# Side-chain swaps in a minibinder against quinolinate synthase

A leucine set among glutamates, aspartate and lysines marks the site considered here on quinolinate synthase from Dehalococcoides mccartyi, an enzyme of NAD biosynthesis. Nothing here has been assayed: the structures and all effects on binding are model predictions.

The target sequence, which may be a single domain: MYRELISHKIAELKKERKAIILAHNYQLGEIQDAADFVGDSLELARKAAKVDAGVIVFCGVHFMAETAAILSPEKIVLAPEPRAGCPMADMISGAELREFKSRHPGLPVVCYVNSTAEVKAESDICCTSANAVKVVESLKSDTVLFVPDQYLGAFVKERTSKKIISWPGYCPSHARIKPEDIVNLKKHYPAARVIVHPESRPEVTALADEVLSTGQMVSYATRADVKELIVGTEIGMLYRLRKENPDKLFIPVSEQAVCANMKMTTLPKLLASLENMQTVVSVPEEIRVKAVGAVERMLRVV

The starting design, a 74-residue helical minibinder: GRYLEALKRFRREYLKRRAATGATSITAAELSEFLKIAVKFRREDDDDDDDREKRREKRRKKRELIWKYLLEMA

The predicted pose of the binder on its target:
């Protein structure tokens, strides 16, 4: 009843504010249910860029809302919980990237969207886990710098002839996924296929039938020949997979693969965001104009 | 390649130890060492192949071999 009341008020305010609600696949189920669109980082960036709504409420982590603000400075981008960060994004600073570039003159920088606006401003092109291989392949250089995720970098390296020089960042949430857990689950569910996220450690991806972004996991789960999946990603993904495939079995590799920042957005905070038109996410214009090129170039790679 | 041979050697030595000691399960430490070799095996020869379909097939075959050995040891 309380949740139903809040959801009703959110729907009313959404219409009044002419707002669209975007949510990432790792958000709480009640947030995903309240959203107009649920997707991975690439899908959300594309959706944010093309919507006509003047107000976007972005249910995710800070870099995602920041990316929307970079692309659409004329729109009001609201983050219900502005303190929902991304530890991986903080593993490289703009200054550290400039120093890294100085050690590799002339090489293009591919930066994962899980990065700050300052890092994007110093980069040639962004990528997501869904398009990282295509983005790297789109570049003329035979060698690229890849920031901040070394494991996504390793995933790309295995799928291109290009040399990848990676920053040693990583996602702490996906690092909690252990290969032992996959081996043990496979004993109990021998017919289940194993899918994992590219942010996973190499020992984990070596065991996977497919290494997929969250959007690609959604598509993969719909295959007629897929009935049981062992899912190696952040636990929030299970909600969407089960909702869309109620007759299939989805088993998390680890109940401990939780991104606390993705759980900080709640229905009361979403409601308050629309009630108060807070918190507005903005990027200093001097940084935005540098960063927008890298994000837009990513969006043009299909 | 040398990582394929390392993988085979690990399997051979592990099964010899298990046979000598009886009902021993692979330990976390042993699994970790096997997987370090498996990651290098997965990456072996990737730089030489521009054919996307051939690369997918190689990855699939390597994954199947890794699991074959894991199921024998686990």
């Amino acid at each position: 009843m309380y949740r139903e009341l809040i959801s009703h008020k959110i729907a009313e305010l959404k219409k009044e504010r002419k707002a669209i609600i975007l949510a990432h696949n790792y958000q709480l189920g009640e947030i995903q249910d309240a959203a107009d669109f649920v997707g991975d980082s690439l899908e959300l960036a594309r959706k944010a860029a093309k919507v006509d709504a003047g107000v976007i409420v972005f249910c995710g982590v800070h870099f995602m809302a920041e990316t929307a603000a970079i692309l659409s400075p004329e729109k009001i981008v609201l983050a219900p919980e502005p303190r929902a960060g991304c530890p991986m994004a903080d593993m490289i600073s703009g200054a550290e990237l400039r120093e890294f570039k100085s050690r590799h003159p002339g090489l293009p920088v591919v930066c994962y969207v899980n990065s700050t606006a300052e890092v994007k401003a110093e980069s040639d092109i962004c990528c997501t886990s869904a398009n990282a291989v295509k983005v790297v392949e789109s570049l003329k250089s035979d060698t690229v710098l890849f920031v901040p995720d070394q494991y996504l970098g390793a995933f790309v390296k295995e799928r291109t002839s290009k040399k990848i020089i990676s920053w040693p960042g990583y996602c702490p949430s996906h690092a909690r996924i252990k290969p032992e857990d996959i081996v043990n689950l496979k004993k109990h569910y021998p017919a289940a296929r194993v899918i994992v996220h590219p942010e996973s450690r190499p020992e984990v991806t070596a065991l996977a039938d497919e290494v997929l972004s969250t959007g690609q996991m959604v598509s993969y789960a719909t295959r007629a020949d897929v009935k049981e999946l062992i899912v190696g990603t952040e636990i929030g993904m299970l909600y969407r997979l089960r909702k869309e495939n109620p007759d299939k079995l989805f088993i998390p590799v680890s109940e401990q693969a939780v991104c606390a920042n993705m759980k900080m957005t709640t229905l009361p905070k979403l409601l308050a965001s629309l009630e108060n038109m807070q918190t507005v996410v903005s990027v200093p214009e001097e940084i935005r104009v540098k960063a927008v090129g890298a994000v837009e170039r990513m969006l043009r790679v299909v | 390649g040398r990582y394929l041979e390392a993988l085979k050697r690990f399997r051979r030595e592990y099964l010899k130890r298990r046979a000598a000691t009886g009902a021993t399960s692979i330990t976390a430490a042993e699994l970790s060492e096997f997987l370090k070799i498996a990651v290098k095996f997965r990456r072996e020869d990737d730089d030489d192949d521009d054919d996307r379909e051939k690369r997918r097939e190689k990855r699939r075959k390597k994954r199947e071999l890794i699991w074959k050995y894991l199921l024998e040891m686990a």

Throughout, positions up to 74 belong to the binder and higher numbers to the target. Along binder helix 2, L31 rests on E180 and V183, L35 on P179, E203 and the leucine L207, and V39 on P202 and E203, while R42 and R43 pair with E158. On helix 3, R59 lies against R159, R63 forms a salt bridge with D209, and W67 covers I182, V183, K186 and L207. Each variant is built on and compared with the best design so far, called the template.

## K8E, D48A and A74Q

Predicted binding by the K8E, D48A and A74Q variant surpasses that of the template. Positions 8 and 48 make no lasting contact before or after. The terminal A74 only grazes target V183 and K187, whereas the longer glutamine lies against K187 and hydrogen-bonds to it. That bond may contribute, although the charge changes come with it. All three swaps enter the template.

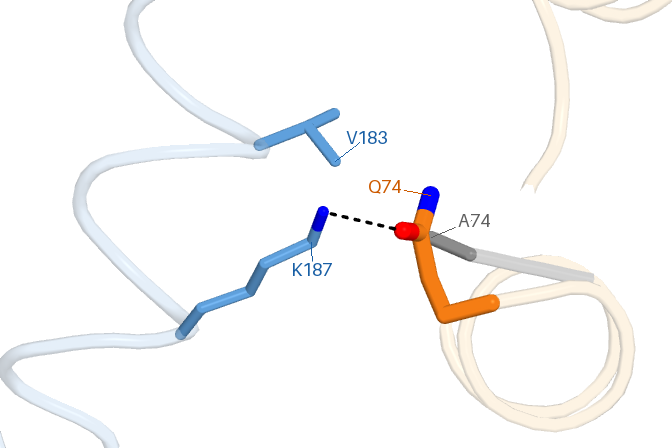
A74Q beside target V183 and K187, with the old side chain gray, the new one orange and target residues blue. These views use one predicted model apiece and draw its polar contacts as dashes; the text counts only contacts that most of the models share.

## V39L, R42Y, R43N and R63Y

The expected effect of V39L, R42Y, R43N and R63Y on affinity is strongly detrimental. The model cannot place this binder reliably. In the template, V39 sits on P202 and E203, R42 and R43 meet E158, and R63 meets D209. Removing positive charge opposite these acidic residues is a plausible cost, as is enlarging the valine.

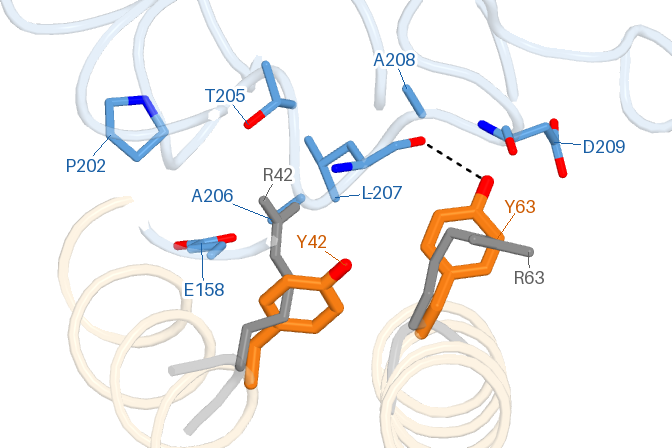
R63Y and R42Y with target E158, P202 and T205 through D209.

## V39L and L70F

Together, V39L and L70F are predicted to disfavor binding heavily. Again no dependable pose emerges. Both swaps add hydrophobic bulk, one where valine already meets P202 and E203, the other where leucine only skims V183 and L207. Crowding is possible, but there are no new contacts to confirm it.

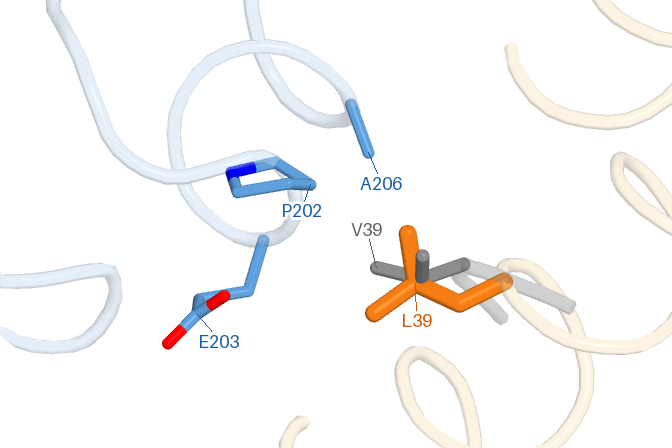
V39L with target P202, E203 and A206.

## R43V, R55S, R59K and Q74K

Our model suggests that R43V, R55S, R59K and Q74K greatly hinder recognition of the target. V43 still touches E158, and K59 keeps the hydrogen bond to its backbone. However, S55 and K59 lose the arginines' contact with R159, and K74 lies against K187 without glutamine's hydrogen bond, which a charged lysine cannot accept. These losses may add up, and the template stands.

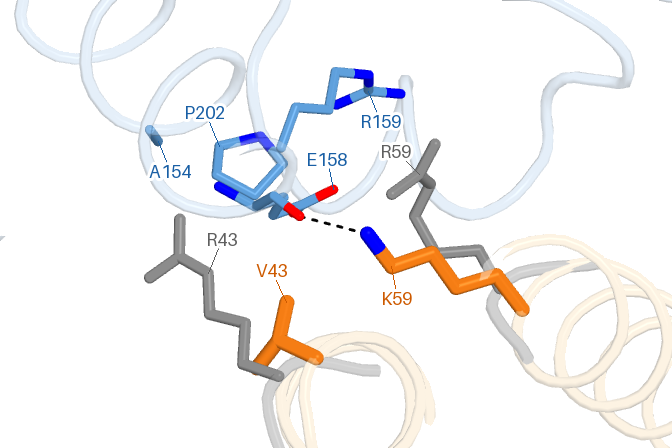
R59K and R43V with target A154, E158, R159 and P202.

## L31H and R42Y

The modelled interaction between the target and the L31H and R42Y variant suffers severely. With no trustworthy pose, only the old contacts guide interpretation. Histidine is more polar than the leucine resting on E180 and V183, and tyrosine cannot reproduce the salt bridge from R42 to E158. Either swap could be responsible.

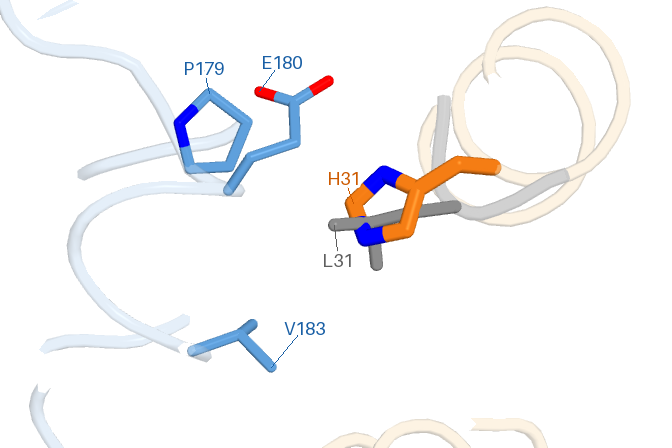
L31H with target P179, E180 and V183.

## R52Q and R56Y

Computed binding by the R52Q and R56Y variant exceeds that of the template. Neither arginine engages the target steadily. In their place, Q52 hydrogen-bonds to the backbone of R159, and Y56 lies against E210 and hydrogen-bonds to it. Binder R55 also settles onto R159. Helix 3 appears to gain by putting idle positions to use, and both swaps are carried forward.

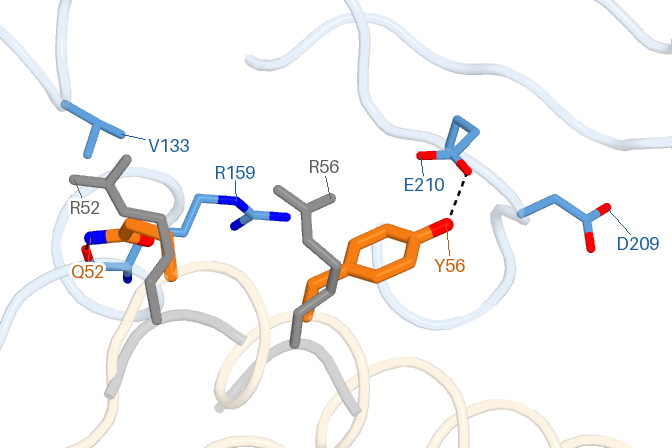
R56Y and R52Q with target V133, R159, D209 and E210.

## A48L and Q52D

The predicted effect of A48L and Q52D on affinity is detrimental. L48 sits more fully on S161 than alanine does, but D52 loses the backbone hydrogen bond to R159, probably because aspartate is shorter and lacks an amide donor. Binder R63 also loses its bond to the D209 backbone. Q74 regains a hydrogen bond to K187 that has lapsed in the template, apparently without making up the difference.

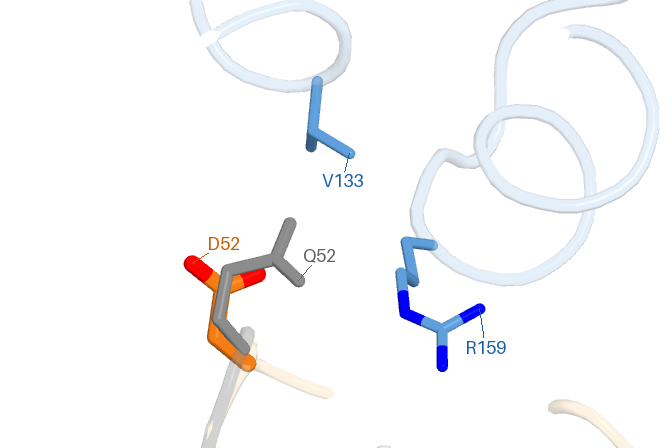
Q52D with target V133 and R159.

## V39A and R59F

Within the binding region, V39A and R59F are expected to disfavor binding strongly. Alanine still reaches P202 and E203, though with less surface to offer. F59 moves from R159 to E158, and amid other rearrangements R42 loses its salt bridge to E158 and R55 leaves R159. Any relief from separating the like charges of R59 and R159 seems to be outweighed.

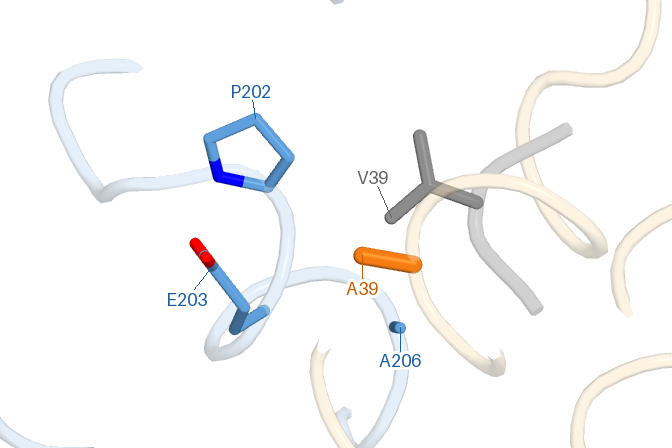
V39A with target P202, E203 and A206.

## V39Q, R55S, R63H and Q74K

Our model suggests that V39Q, R55S, R63H and Q74K sharply hinder recognition. The binder shifts, with Q39 moving from P202 and E203 to A206, and K74 from K187 to V183. S55 gives up R159 and T160, while H63 bonds to target backbone but lacks the salt bridge to D209. Although R42 finds new backbone partners, L31 leaves E180 and V183 and L35 leaves P179, suggesting that the shift costs helix 2 much of its hydrophobic seating.

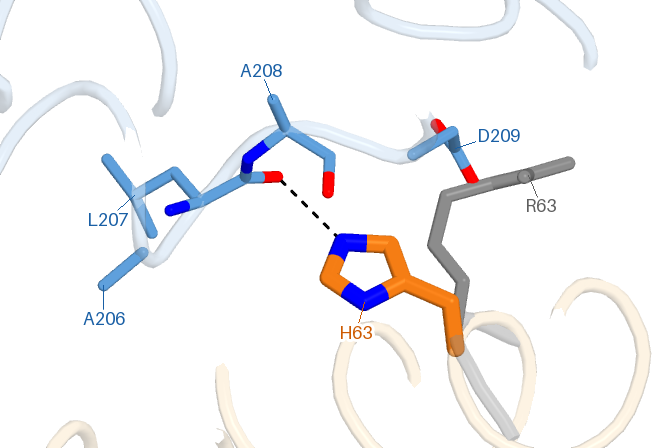
R63H with target A206 through D209, the old binder laid onto the new pose.

## A28K, L31Y and L70I

The predicted interaction suffers greatly with A28K, L31Y and L70I. No reliable complex is obtained. Of the residues replaced, only L31 has firm contacts, on E180 and V183. Tyrosine, like histidine earlier, may fit that surface poorly, but neither ring is tested alone.

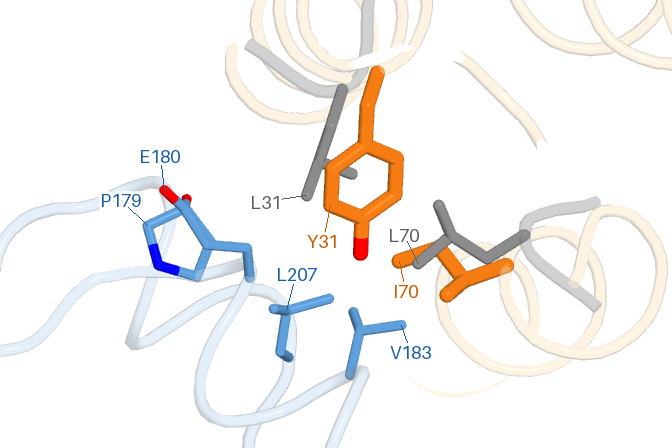
L31Y and L70I with target P179, E180, V183 and L207.

## Y56F, R59S and R63K

Modelled binding by the Y56F, R59S and R63K variant trails far behind that of the template. Lacking the hydroxyl, F56 loses the hydrogen bond to E210 and scarcely reaches it. S59 leaves R159, and K63 keeps the backbone bonds to A208 and D209 but not the packing or salt bridge. Contacts from binder Q52 and R55 also disappear, so helix 3 seems to loosen over several turns.

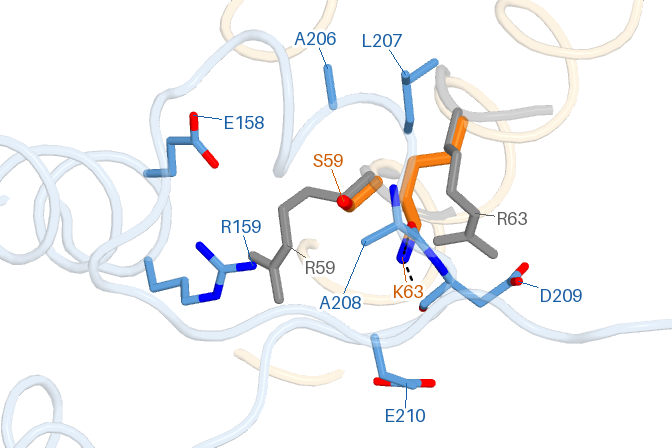
R63K and R59S with target E158, R159 and A206 through E210.

## V39R and L70R

The computed effect of V39R and L70R on affinity is highly detrimental. The binder finds no convincing placement. Nearby E203 might seem to invite an arginine at position 39, but a long charged chain probably cannot reproduce valine's compact fit on P202. R70 likewise brings charge toward the nonpolar V183 and L207.

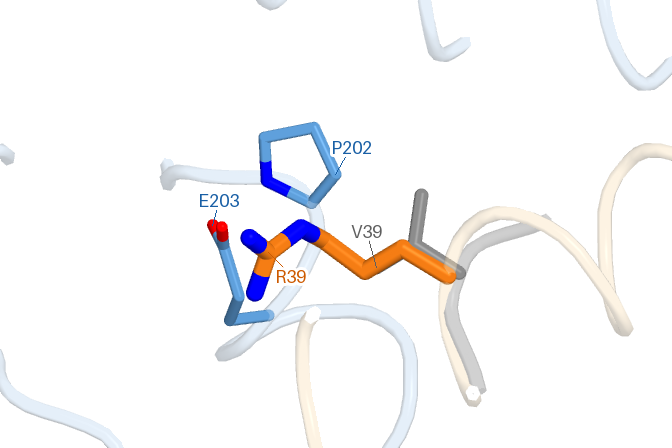
V39R with target P202 and E203, the variant laid onto the earlier design's pose.

## L4K, K36H, D47K and D49S

The swaps L4K, K36H, D47K and D49S are predicted to favor binding. Their own contacts do not explain why: position 36 brushes E203 before and after, and the others have no steady partner. Elsewhere, R43 and R55 gain backbone hydrogen bonds to K157 and R159 respectively, and R59 reaches E158, while R43 loses its salt bridge to E158 and R42 leaves A206. A less acidic binder loop may help indirectly. All four swaps join the template.

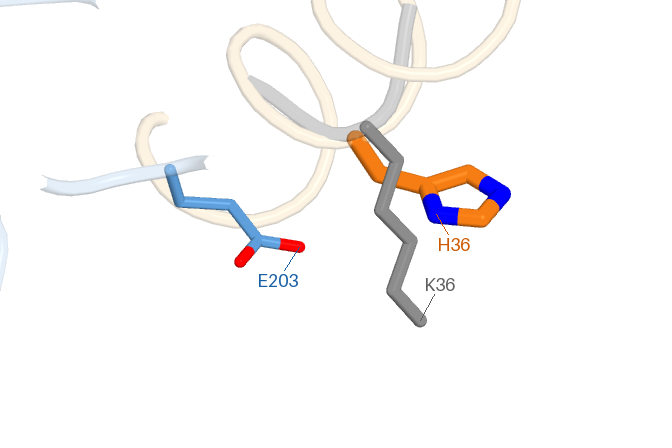
K36H with target E203.

## L35I, R55S and R63H

Our model suggests that L35I, R55S and R63H severely hinder recognition. Isoleucine, branching closer to the backbone, keeps P179 and E203 but misses L207. S55 loses R159 and T160, and H63 trades the salt bridge with D209 for a hydrogen bond. Backbone bonds from binder R43 and Q52 also vanish. The damage may be spread across both helices, and the template is retained.

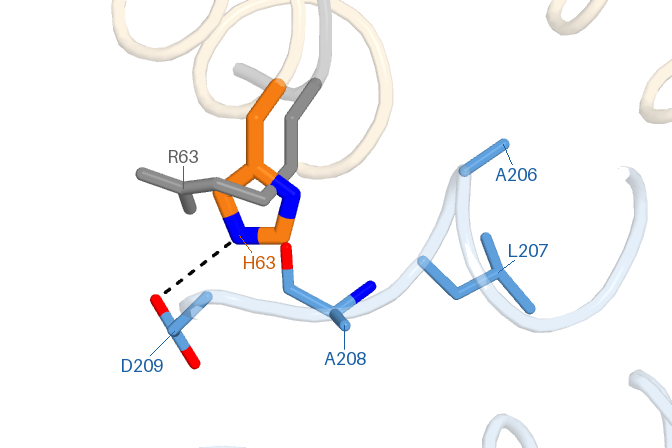
R63H with target A206 through D209.

## The resulting design

The best design carries L4K, K8E, K36H, D47K, D48A, D49S, R52Q, R56Y and A74Q. Its predicted binding is far better than that of the start, and its interface is modelled with confidence.

Its sequence: GRYKEALERFRREYLKRRAATGATSITAAELSEFLHIAVKFRREDDKASDDQEKRYEKRRKKRELIWKYLLEMQ

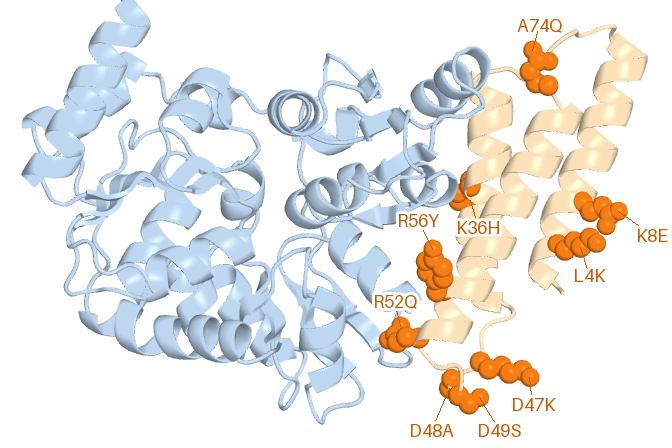
The whole final complex, target pale blue and binder pale orange, with side chains that differ from the start as orange spheres.

## What the target asks of a binder

The predictions favor an aliphatic row on binder helix 2: leucine at 31 against E180 and V183, leucine at 35 reaching L207, and valine at 39 on P202 and E203. Every variant that replaces this valine, whether with something larger, smaller or polar, fares much worse. I66 on A206 and W67 over V183 and L207 complete the nonpolar contact, although neither is varied.

Around this patch, the predictions favor polar side chains with enough reach to meet carboxylates and exposed backbone. These are arginines at 42 and 43 near E158, at 55 and 59 along R159, and at 63 against D209, together with glutamine at 52 for the R159 backbone and tyrosine at 56 for E210.

Because every variant combines swaps, preferences at single positions remain inferences. With that limit, the predictions argue against rings at 31 or 42, replacing V39 or L70, shortening or neutralizing the contacting arginines, and removing the hydrogen-bond donors at 52 and 56. They favor keeping the established contacts and making changes at positions that engage the target little or not at all.